Student: The target is bacterial small ribosomal subunit protein uS8: MDTIADMLVRMQNALRSRKESVDIPQSKMKEEIAKILLAEGYIAKIEPHAKMNKKSLRLVLKYGTKKKGVISGMKRISTPGRRIYIGSDDVPYVQSGFGTAIISTSKGLMTDSQARKGKIGGEVICYVW

The starting antibody Fv, numbered sequentially along each chain, is: VH: QVQLQESGPGLVKPSETLSLTCTVSGFSVSKKLWHWVRQAPGKGLEWLGVIYAGFPANYNTPFTSRLTISVDTSKNQFSLKLSSVTAADTAVYYCARAESYAMAHWGQGTLVTVSS VL: EIVLTQSPDFQSVTPKEKVTITCRASQSIDDWLHWYQQKPDQSPKLLIKHATTLQSGIPSRFSGSGSGTDFTLTINSLEAEDAATYYCQQSYDVPFTFGQGTKLEIK

A model of the two together, with the target as the first chain:
């Protein structure tokens, strides 16, 4: 089961339905993804949430007429059945200033811009635009 | 020794789609950043876009609605489609491979003329 | 969008002289500036990457300097074969952009 893909689908469904927030089952990886989304302005807030004795992340979604910081789409890139790696010299550029790839590196999860400037490669987790 | 070669029709009618293919030999198209660049006659270089296989391409702003760049890993090729062309799209089109985010390897270029 | 402005647009130069071409970026691009040479009817050729690093196979008379917003390509002893158009290009952020070009001619 691809739990990262599940997170992305839940977020896309919530955005399509114009929900104020979405609850995602907690994990370290999902939390780190959410922190990058927050830092890049794609979501408004991350709130810890517990329901029926299970930990989850509540992601407060962001809507508006501004072009930056609004999620237009999300795509799972590396999957358990097909891992996608990039070298330090080959970090992809994502849509002209409106998108971000999230990359898992030996120094943690980071954006495509951070990995490129840090000259480090890794596994490409997902793409957000 | 990597080699890049552009191919496609040299003449395209206005309003139609310009379609070019870059054939890569001596290296896998799946492992580097690949670019399209063009140069109108007597003019400077204009970057069109970049792609890494398996990822969405990134396009120069004026072309985002008309340009598609894609990779065919089975043929070791990447391609460009530019829709709704006009005379302003007449140019020499180059494909290139990046090394350290600089375009270190270039094809020979192919002239595409947009004319009735 | 990051604009690159080259200076001069044209330069006519005597062989063996030192030639300097500048490129100014509209914002800081650290060292993400590359230099290309293009001779008539040929593809561009990478000379310098990341402001200062000479590409393999390029003669040592070519050098690059600068960081941030101000960059320089230097040809220390111009040879006749160096007559060409020179472009700077940034890969700091998309869209990638080129300078307008500098044409060098031999007197």
């Amino acid at each position: 089961m691809d739990t990262i893909a599940d997170m992305l689908v839940r977020m896309q469904n919530a955005l399509r339905s114009r929900k104020e927030s979405v609850d995602i089952p907690q994990s370290k990886m999902k939390e780190e993804i959410a922190k990058i989304l927050l830092a890049e302005g794609y979501i408004a807030k991350i709130e810890p949430h517990a329901k029926m004795n299970k930990k989850s992340l509540r992601l407060v979604l962001k809507y508006g007429t501004k072009k930056k910081g609004v999620i237009s789409g999300m795509k799972r890139i590396s999957t358990p059945g097909r891992r996608i790696y990039i070298g330090s010299d080959d970090v992809p550029y994502v849509q002209s200033g409106f998108g971000t790839a999230i990359i898992s590196t030996s120094k943690g999860l980071m954006t495509d811009s951070q990995a490129r400037k840090g000259k480090i490669g890794g596994e490409v987790i997902c793409y957000v635009w | 020794q990597v080699q890049l070669q552009e191919s496609g029709p040299g003449l395209v009618k206005p309003s139609e789609t310009l379609s070019l293919t870059c054939t890569v030999s001596g290296f896998s198209v799946s492992k580097k950043l690949w670019h399209w660049v063009r140069q109108a006659p007597g003019k400077g270089l204009e970057w069109l876009g970049v792609i890494y296989a398996g990822f969405p391409a990134n396009y120069n702003t004026p072309f985002t609605s008309r340009l598609t760049i894609s990779v065919d890993t089975s043929k070791n090729q990447f391609s460009l489609k530019l829709s709704s062309v006009t005379a302003a799209d007449t140019a020499v089109y180059y494909c290139a491979r990046a090394e350290s985010y600089a375009m270190a390897h270039w094809g020979q270029g192919t002239l595409v003329t947009v004319s009735s | 969008e990051i604009v690159l402005t080259q200076s001069p647009d044209f330069q006519s130069v005597t062989p063996k002289e030192k030639v300097t071409i500048t490129c100014r970026a509209s914002q800081s691009i650290d060292d993400w500036l590359h230099w290309y040479q293009q001779k008539p009817d040929q593809s561009p050729k990478l000379l310098i990457k990341h402001a200062t690093t000479l590409q393999s196979g390029i003669p040592s008379r070519f050098s690059g300097s600068g960081s941030g917003t101000d960059f320089t390509l230097t040809i220390n002893s111009l040879e006749a074969e160096d007559a060409a158009t020179y472009y700077c290009q940034q890969s700091y952020d998309v869209p990638f952009t080129f300078g307008q070009g500098t044409k060098l001619e031999i007197k």

Tutor: All structures and binding changes here are predictions, not measurements.

Student: Heavy-chain N58, in CDR-H2, touches target Y93, V94 and Q95 and hydrogen-bonds to that valine's backbone. Does N58D impair binding?

Tutor: Yes, predicted binding is greatly impaired, and no reliable pose emerges. Aspartate's charge may be costly to bury against the target backbone.

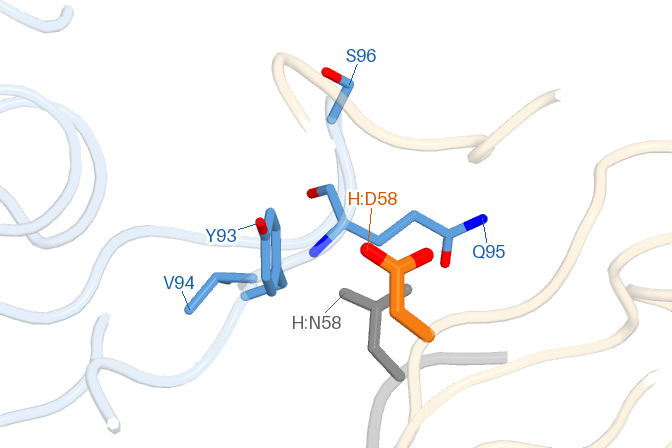
Heavy-chain N58D beside target Y93, V94 and Q95, with the old side chain gray, the new one orange and target residues blue. The close-ups each come from a single predicted structure, whose polar contacts are dashed; some don't hold up in repeat predictions, and the text doesn't count them.

Student: Light-chain F96, in CDR-L3, also touches target Y93. Would the antibody bind better or worse after light-chain F96W plus heavy-chain N58L?

Tutor: Worse, the prediction suggests, with the pose uncertain. Either bulky replacement may crowd target Y93.

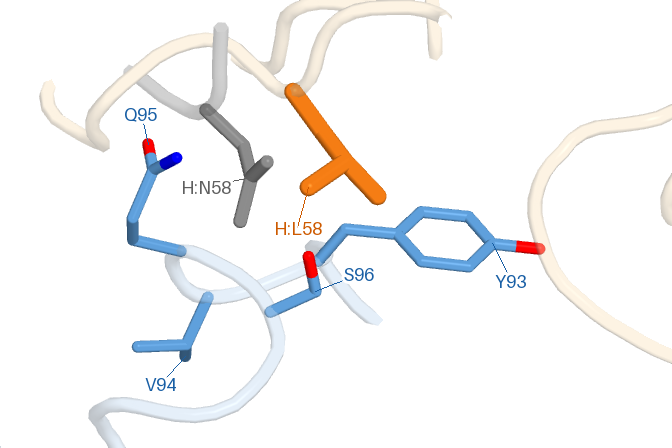
Heavy-chain N58L beside target Y93, V94 and Q95.

Student: The backbone of light-chain S91 hydrogen-bonds to target Y93. Does S91D improve affinity?

Tutor: No, predicted affinity is about steady. Aspartate only grazes target Y93. Light-chain D93 gains a salt bridge to target K117 while heavy-chain S100 loses a hydrogen bond to target D89, so gains and losses may cancel.

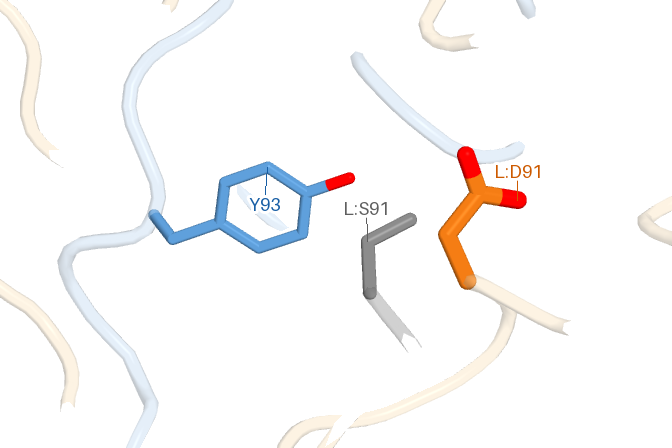
Light-chain S91D beside target Y93.

Student: Light-chain V94 rests against target Y93 and Q95. Is V94L affinity-enhancing, affinity-reducing or affinity-neutral?

Tutor: Affinity-neutral, as modelled. Leucine touches target Y93 and S96, plausibly doing valine's nonpolar job. The bridge to target K117 appears again, but light-chain S91 loses its backbone bond.

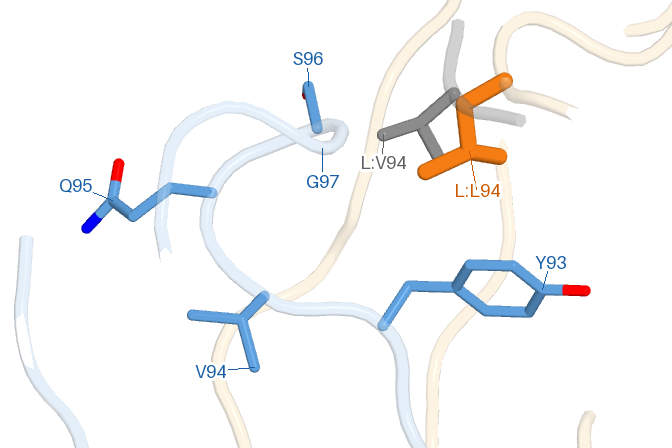
Light-chain V94L beside target Y93, Q95 and S96.

Student: Heavy-chain F55 lies against target I77, P92 and V124, heavy-chain S100 bonds to target D89, and light-chain P95 has no lasting contact. Do heavy-chain F55S and S100A with light-chain P95A make a stronger partner than the parent?

Tutor: No, a much weaker one is expected, with no dependable pose. Uncovering the hydrophobic patch could be responsible, as could losing the serine hydroxyl or the loop-stiffening proline.

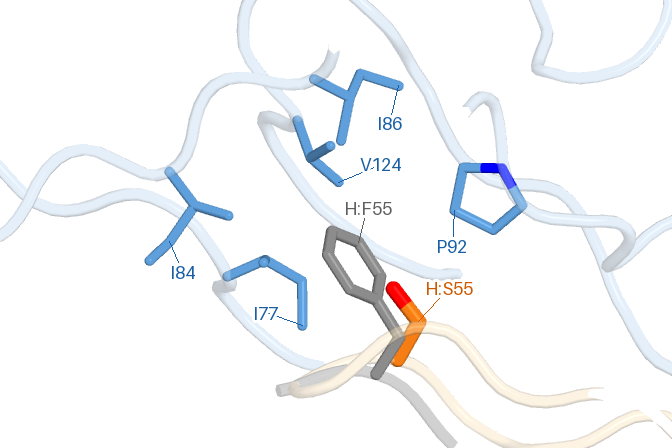
Heavy-chain F55S beside target I77, P92 and V124.

Student: Heavy-chain K32 forms a salt bridge with target D90, heavy-chain Y59 has no regular partner, and light-chain Y92 touches target K117. Will the target be bound less tightly after heavy-chain K32N and Y59S with light-chain Y92E?

Tutor: Yes, less tightly, by prediction. The new contacts are unclear, but removing a positive charge beside the target's acidic loop may contribute.

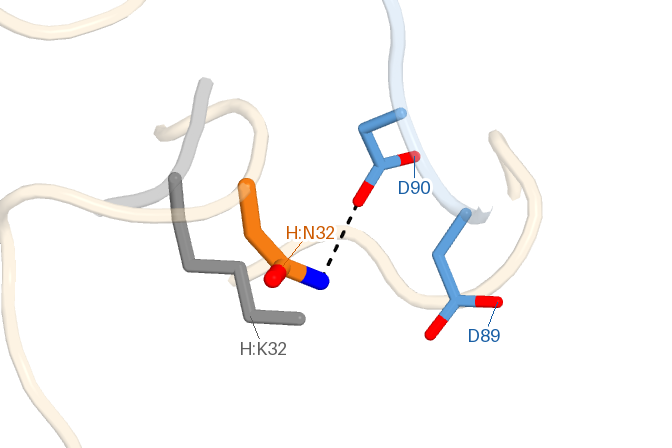
Heavy-chain K32N beside target D89 and D90.

Student: Heavy-chain F55V with light-chain Y92H and V94K alters the partners of the target's hydrophobic patch, K117 and Y93, respectively. Does that impair binding?

Tutor: Yes, computed binding is impaired, and the pose is unresolved. Valine may cover too little of the patch, while lysine puts charge into a nonpolar contact.

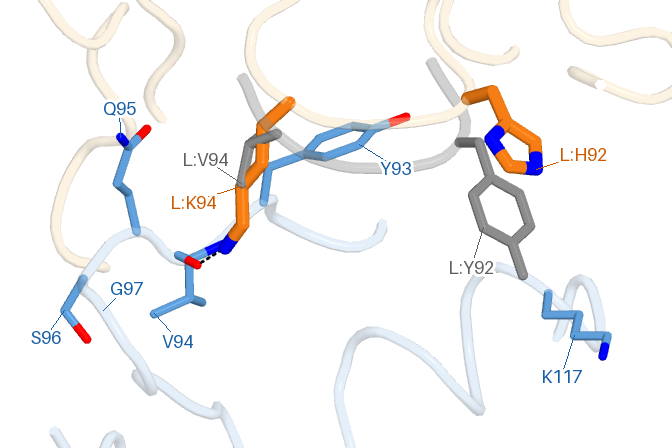
Light-chain V94K and Y92H beside target Y93, Q95 and K117.

Student: Would binding be better or worse with heavy-chain Y59L, outside the contacts, plus light-chain S91L and Y92E, facing target Y93 and K117?

Tutor: Neither, it is predicted to be similar. Light-chain L91 keeps the backbone bond, which needs no serine hydroxyl, and light-chain E92 forms a salt bridge with target K117. That may offset a lost hydrogen bond between heavy-chain S100 and target D89.

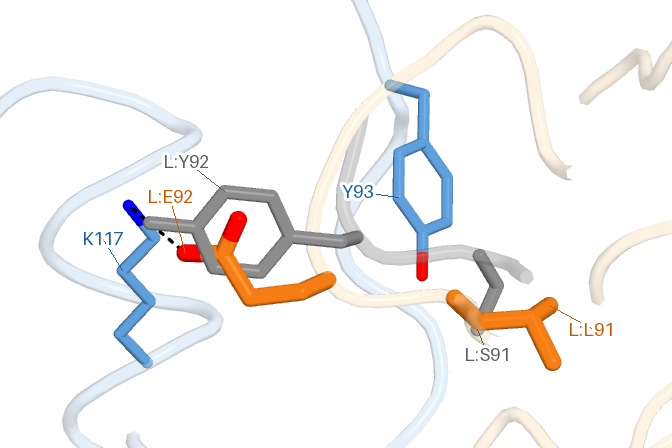
Light-chain Y92E and S91L beside target Y93 and K117.

Student: Heavy-chain F55 covers the hydrophobic patch, and heavy-chain N58 lies along target Y93 to Q95. Do F55R and N58S improve affinity?

Tutor: No, predicted affinity drops sharply, leaving no trustworthy pose. Arginine's charge probably suits the patch poorly, though serine's share cannot be separated.

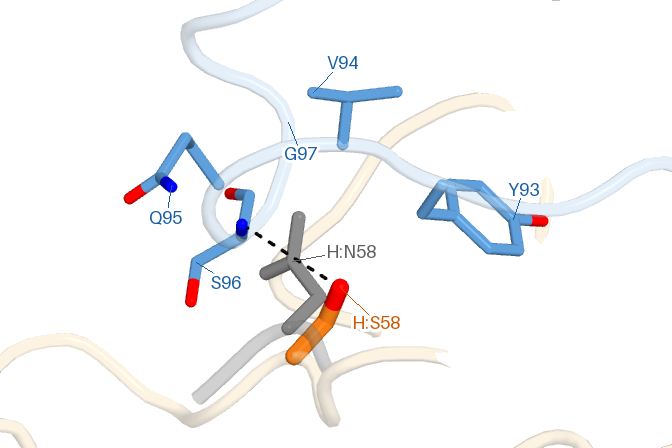
Heavy-chain N58S beside target Y93, V94 and Q95.

Student: Light-chain Y92 and F96 touch target K117 and Y93, respectively. How would you categorise Y92N with F96L?

Tutor: Affinity-enhancing, as modelled, and this mutant becomes the parent. Asparagine scarcely reaches target K117, while leucine stays against target Y93. Heavy-chain Y101 gains packing with target S88, and light-chain W32 with target K119. The smaller side chains may let their neighbours settle closer, though neither can be credited alone.

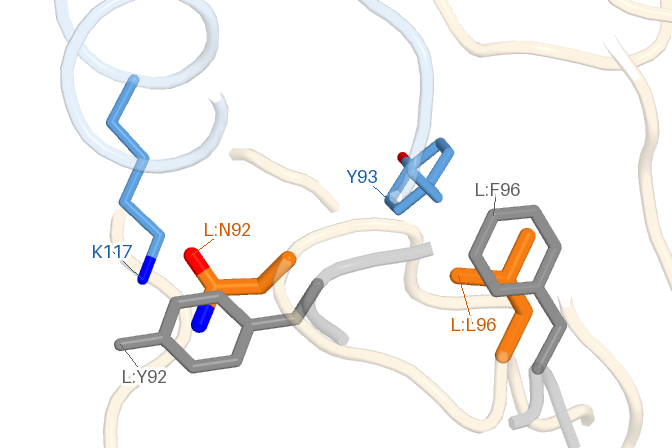
Light-chain Y92N and F96L beside target Y93 and K117.

Student: Heavy-chain Y52 sits against target I86, D90 and P92. Does Y52K give the target a stronger partner?

Tutor: Yes, a stronger one is predicted, and the substitution is carried forward. Lysine keeps those contacts and forms a salt bridge with target D90, which heavy-chain K32 gives up. Heavy-chain Y101 now touches that aspartate too. Lysine plausibly combines a chain that packs with a charge that suits the acidic loop.

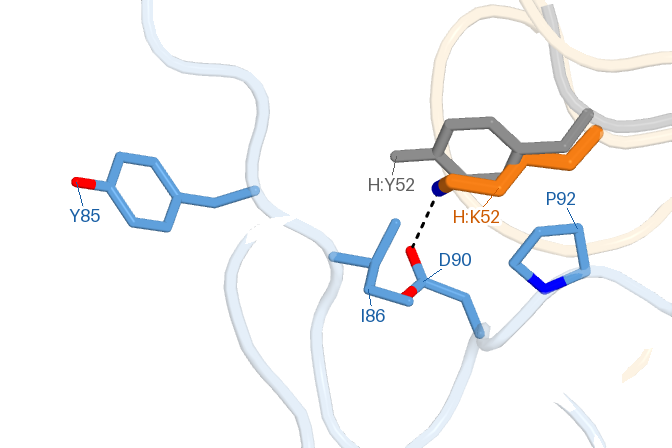
Heavy-chain Y52K beside target I86, D90 and P92.

Student: Heavy-chain L33 touches target D90 and Y93, light-chain L96 meets the same tyrosine, and light-chain D93 has no consistent partner. Will the target be bound less tightly after heavy-chain L33Q with light-chain D93N and L96E?

Tutor: Yes, less tightly, as computed. Glutamine hydrogen-bonds to the backbone of target D90 and V91, and glutamate to target Y93, which asparagine only brushes. But heavy-chain positions 33 and 101 stop packing against that ring. The new polar bonds may not repay the lost nonpolar cover.

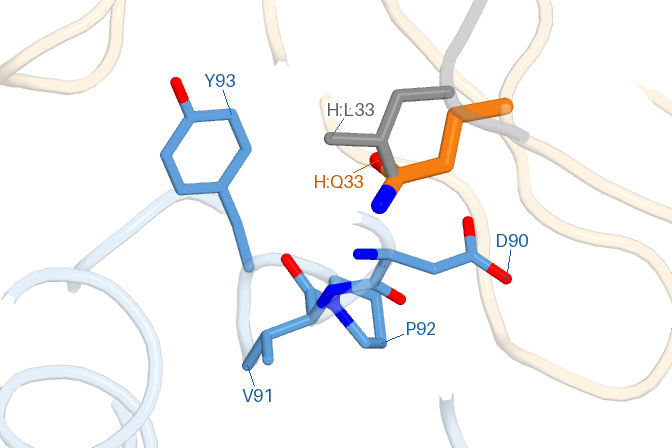
Heavy-chain L33Q beside target D90, V91 and Y93.

Student: Heavy-chain F55 now touches target I86, P92 and V124, while the backbones of heavy-chain S100 and light-chain S91 bond to target D89 and Y93. Do heavy-chain F55R and S100D with light-chain S91N impair binding?

Tutor: Yes, predicted binding is severely impaired, with no clear pose. Arginine again faces a nonpolar surface, and aspartate may repel target D89.

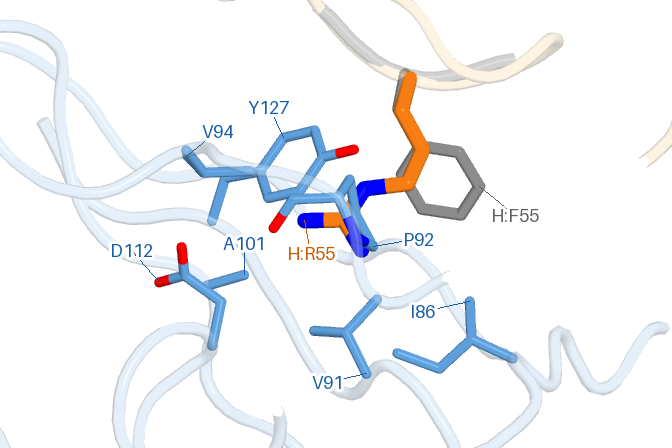
Heavy-chain F55R, laid onto the parent's pose, beside target I86, P92 and Y127.

Student: Heavy-chain K52 bridges to target D90, heavy-chain N58 bonds to the backbone of target Y93, and light-chain N92 grazes target K117. Would binding be better or worse after heavy-chain K52Y and N58A with light-chain N92Y?

Tutor: Better, by prediction, so this mutant becomes the parent. Both restored tyrosines resume their packing, and heavy-chain K32 switches from target D89 back to D90. Alanine touches target Y93, and the backbone of heavy-chain Y59 gains a hydrogen bond to target Q95. The small alanine may allow a closer approach, but its effect is not isolated.

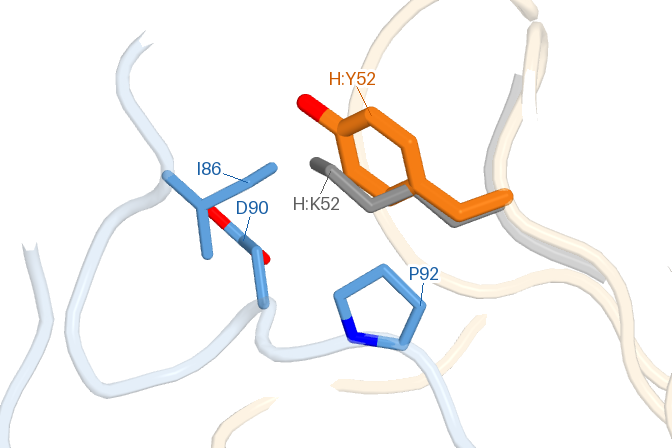
Heavy-chain K52Y beside target I86, D90 and P92.

Student: Heavy-chain L33 touches target Y93, while heavy-chain Y52 and F55 both meet target P92 and nearby residues. Do L33V, Y52D and F55I improve affinity?

Tutor: No, computed affinity drops steeply, and the pose is uncertain. All three side chains shrink, probably losing packing, and aspartate brings a like charge near target D90.

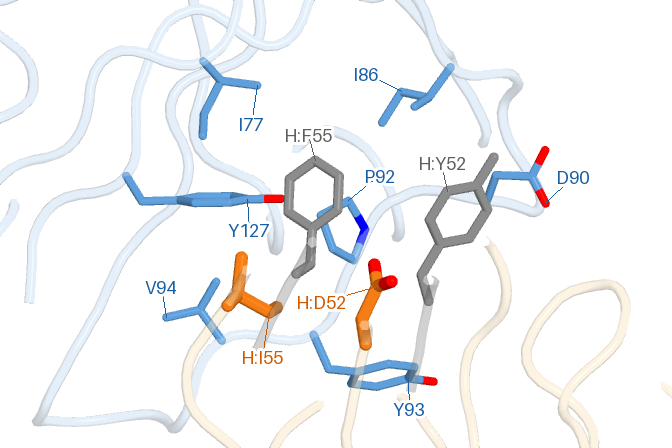
Heavy-chain F55I and Y52D beside target I77, I86, D90 and P92.

Student: Heavy-chain A58 and light-chain S91 contact target Y93, and light-chain Y92 contacts target K117. Which category fits heavy-chain A58T with light-chain S91G and Y92D?

Tutor: Strongly affinity-reducing, as modelled, without a reliable pose. Branched threonine may crowd alanine's spot, and glycine may loosen CDR-L3.

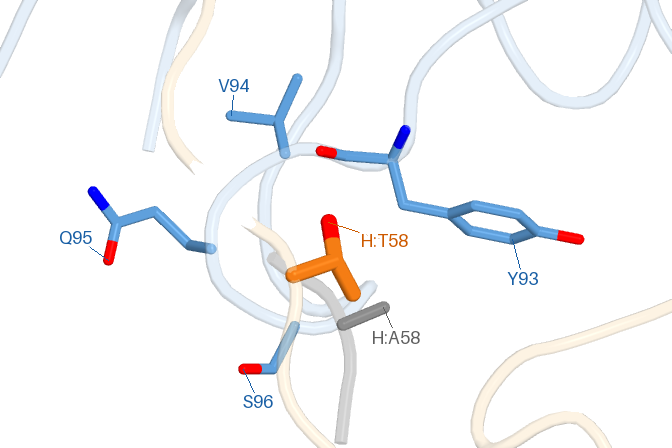
Heavy-chain A58T beside target Y93, V94 and Q95.

Student: Heavy-chain A58 and light-chain L96 both rest against target Y93. Do A58N and L96R make a stronger partner than the parent?

Tutor: No, a far weaker one is expected, and its contacts are unresolved. Earlier parents accommodate that asparagine, so arginine's bulk and charge beside target Y93 are the likelier cause.

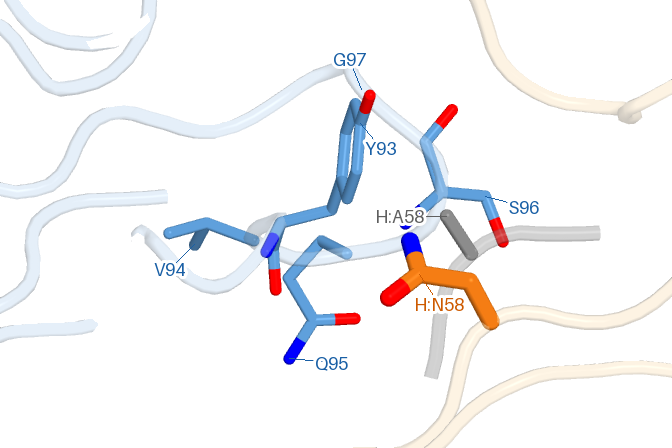
Heavy-chain A58N beside target Y93, V94 and Q95.

Student: Which design is best overall?

Tutor: The one differing from the start by heavy-chain N58A and light-chain F96L. It is predicted to bind far better than the start, with moderate confidence in its interface: VH: QVQLQESGPGLVKPSETLSLTCTVSGFSVSKKLWHWVRQAPGKGLEWLGVIYAGFPAAYNTPFTSRLTISVDTSKNQFSLKLSSVTAADTAVYYCARAESYAMAHWGQGTLVTVSS VL: EIVLTQSPDFQSVTPKEKVTITCRASQSIDDWLHWYQQKPDQSPKLLIKHATTLQSGIPSRFSGSGSGTDFTLTINSLEAEDAATYYCQQSYDVPLTFGQGTKLEIK

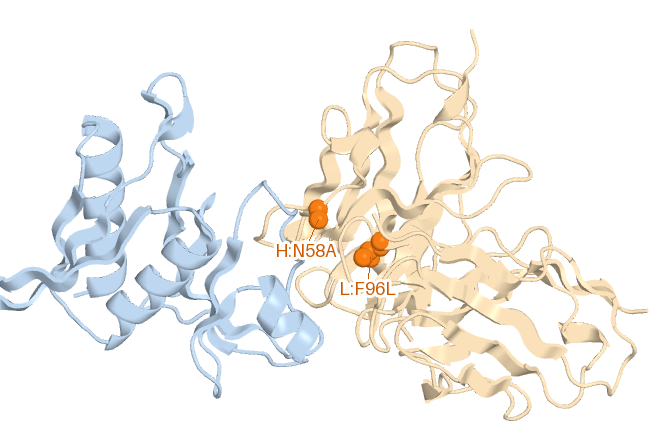
The final complex, with the target pale blue, the antibody pale orange, and heavy-chain A58 and light-chain L96 as orange spheres.

Student: What does this target want from a binder?

Tutor: The predictions favor a snug, largely nonpolar enclosure for target Y93, made of heavy-chain L33, V50, A58 and Y101 and light-chain V94 and L96, with a backbone hydrogen bond from light-chain position 91. They favor an aromatic ring at heavy-chain 55 over target I77, P92 and V124, and tyrosine or lysine at heavy-chain 52.

Around target D89 and D90, they favor the positive charge of heavy-chain K32 and hydrogen bonds from heavy-chain S100 and Y101. The basic target R116, K117 and K119 are met by aromatic light-chain W32 and Y92 and acidic light-chain D31 and D93.

They argue against charge at heavy-chain 58 or light-chain 94 and 96, smaller or charged residues at heavy-chain 55, and acids facing the acidic loop, though most of those warnings come from mutants with several substitutions.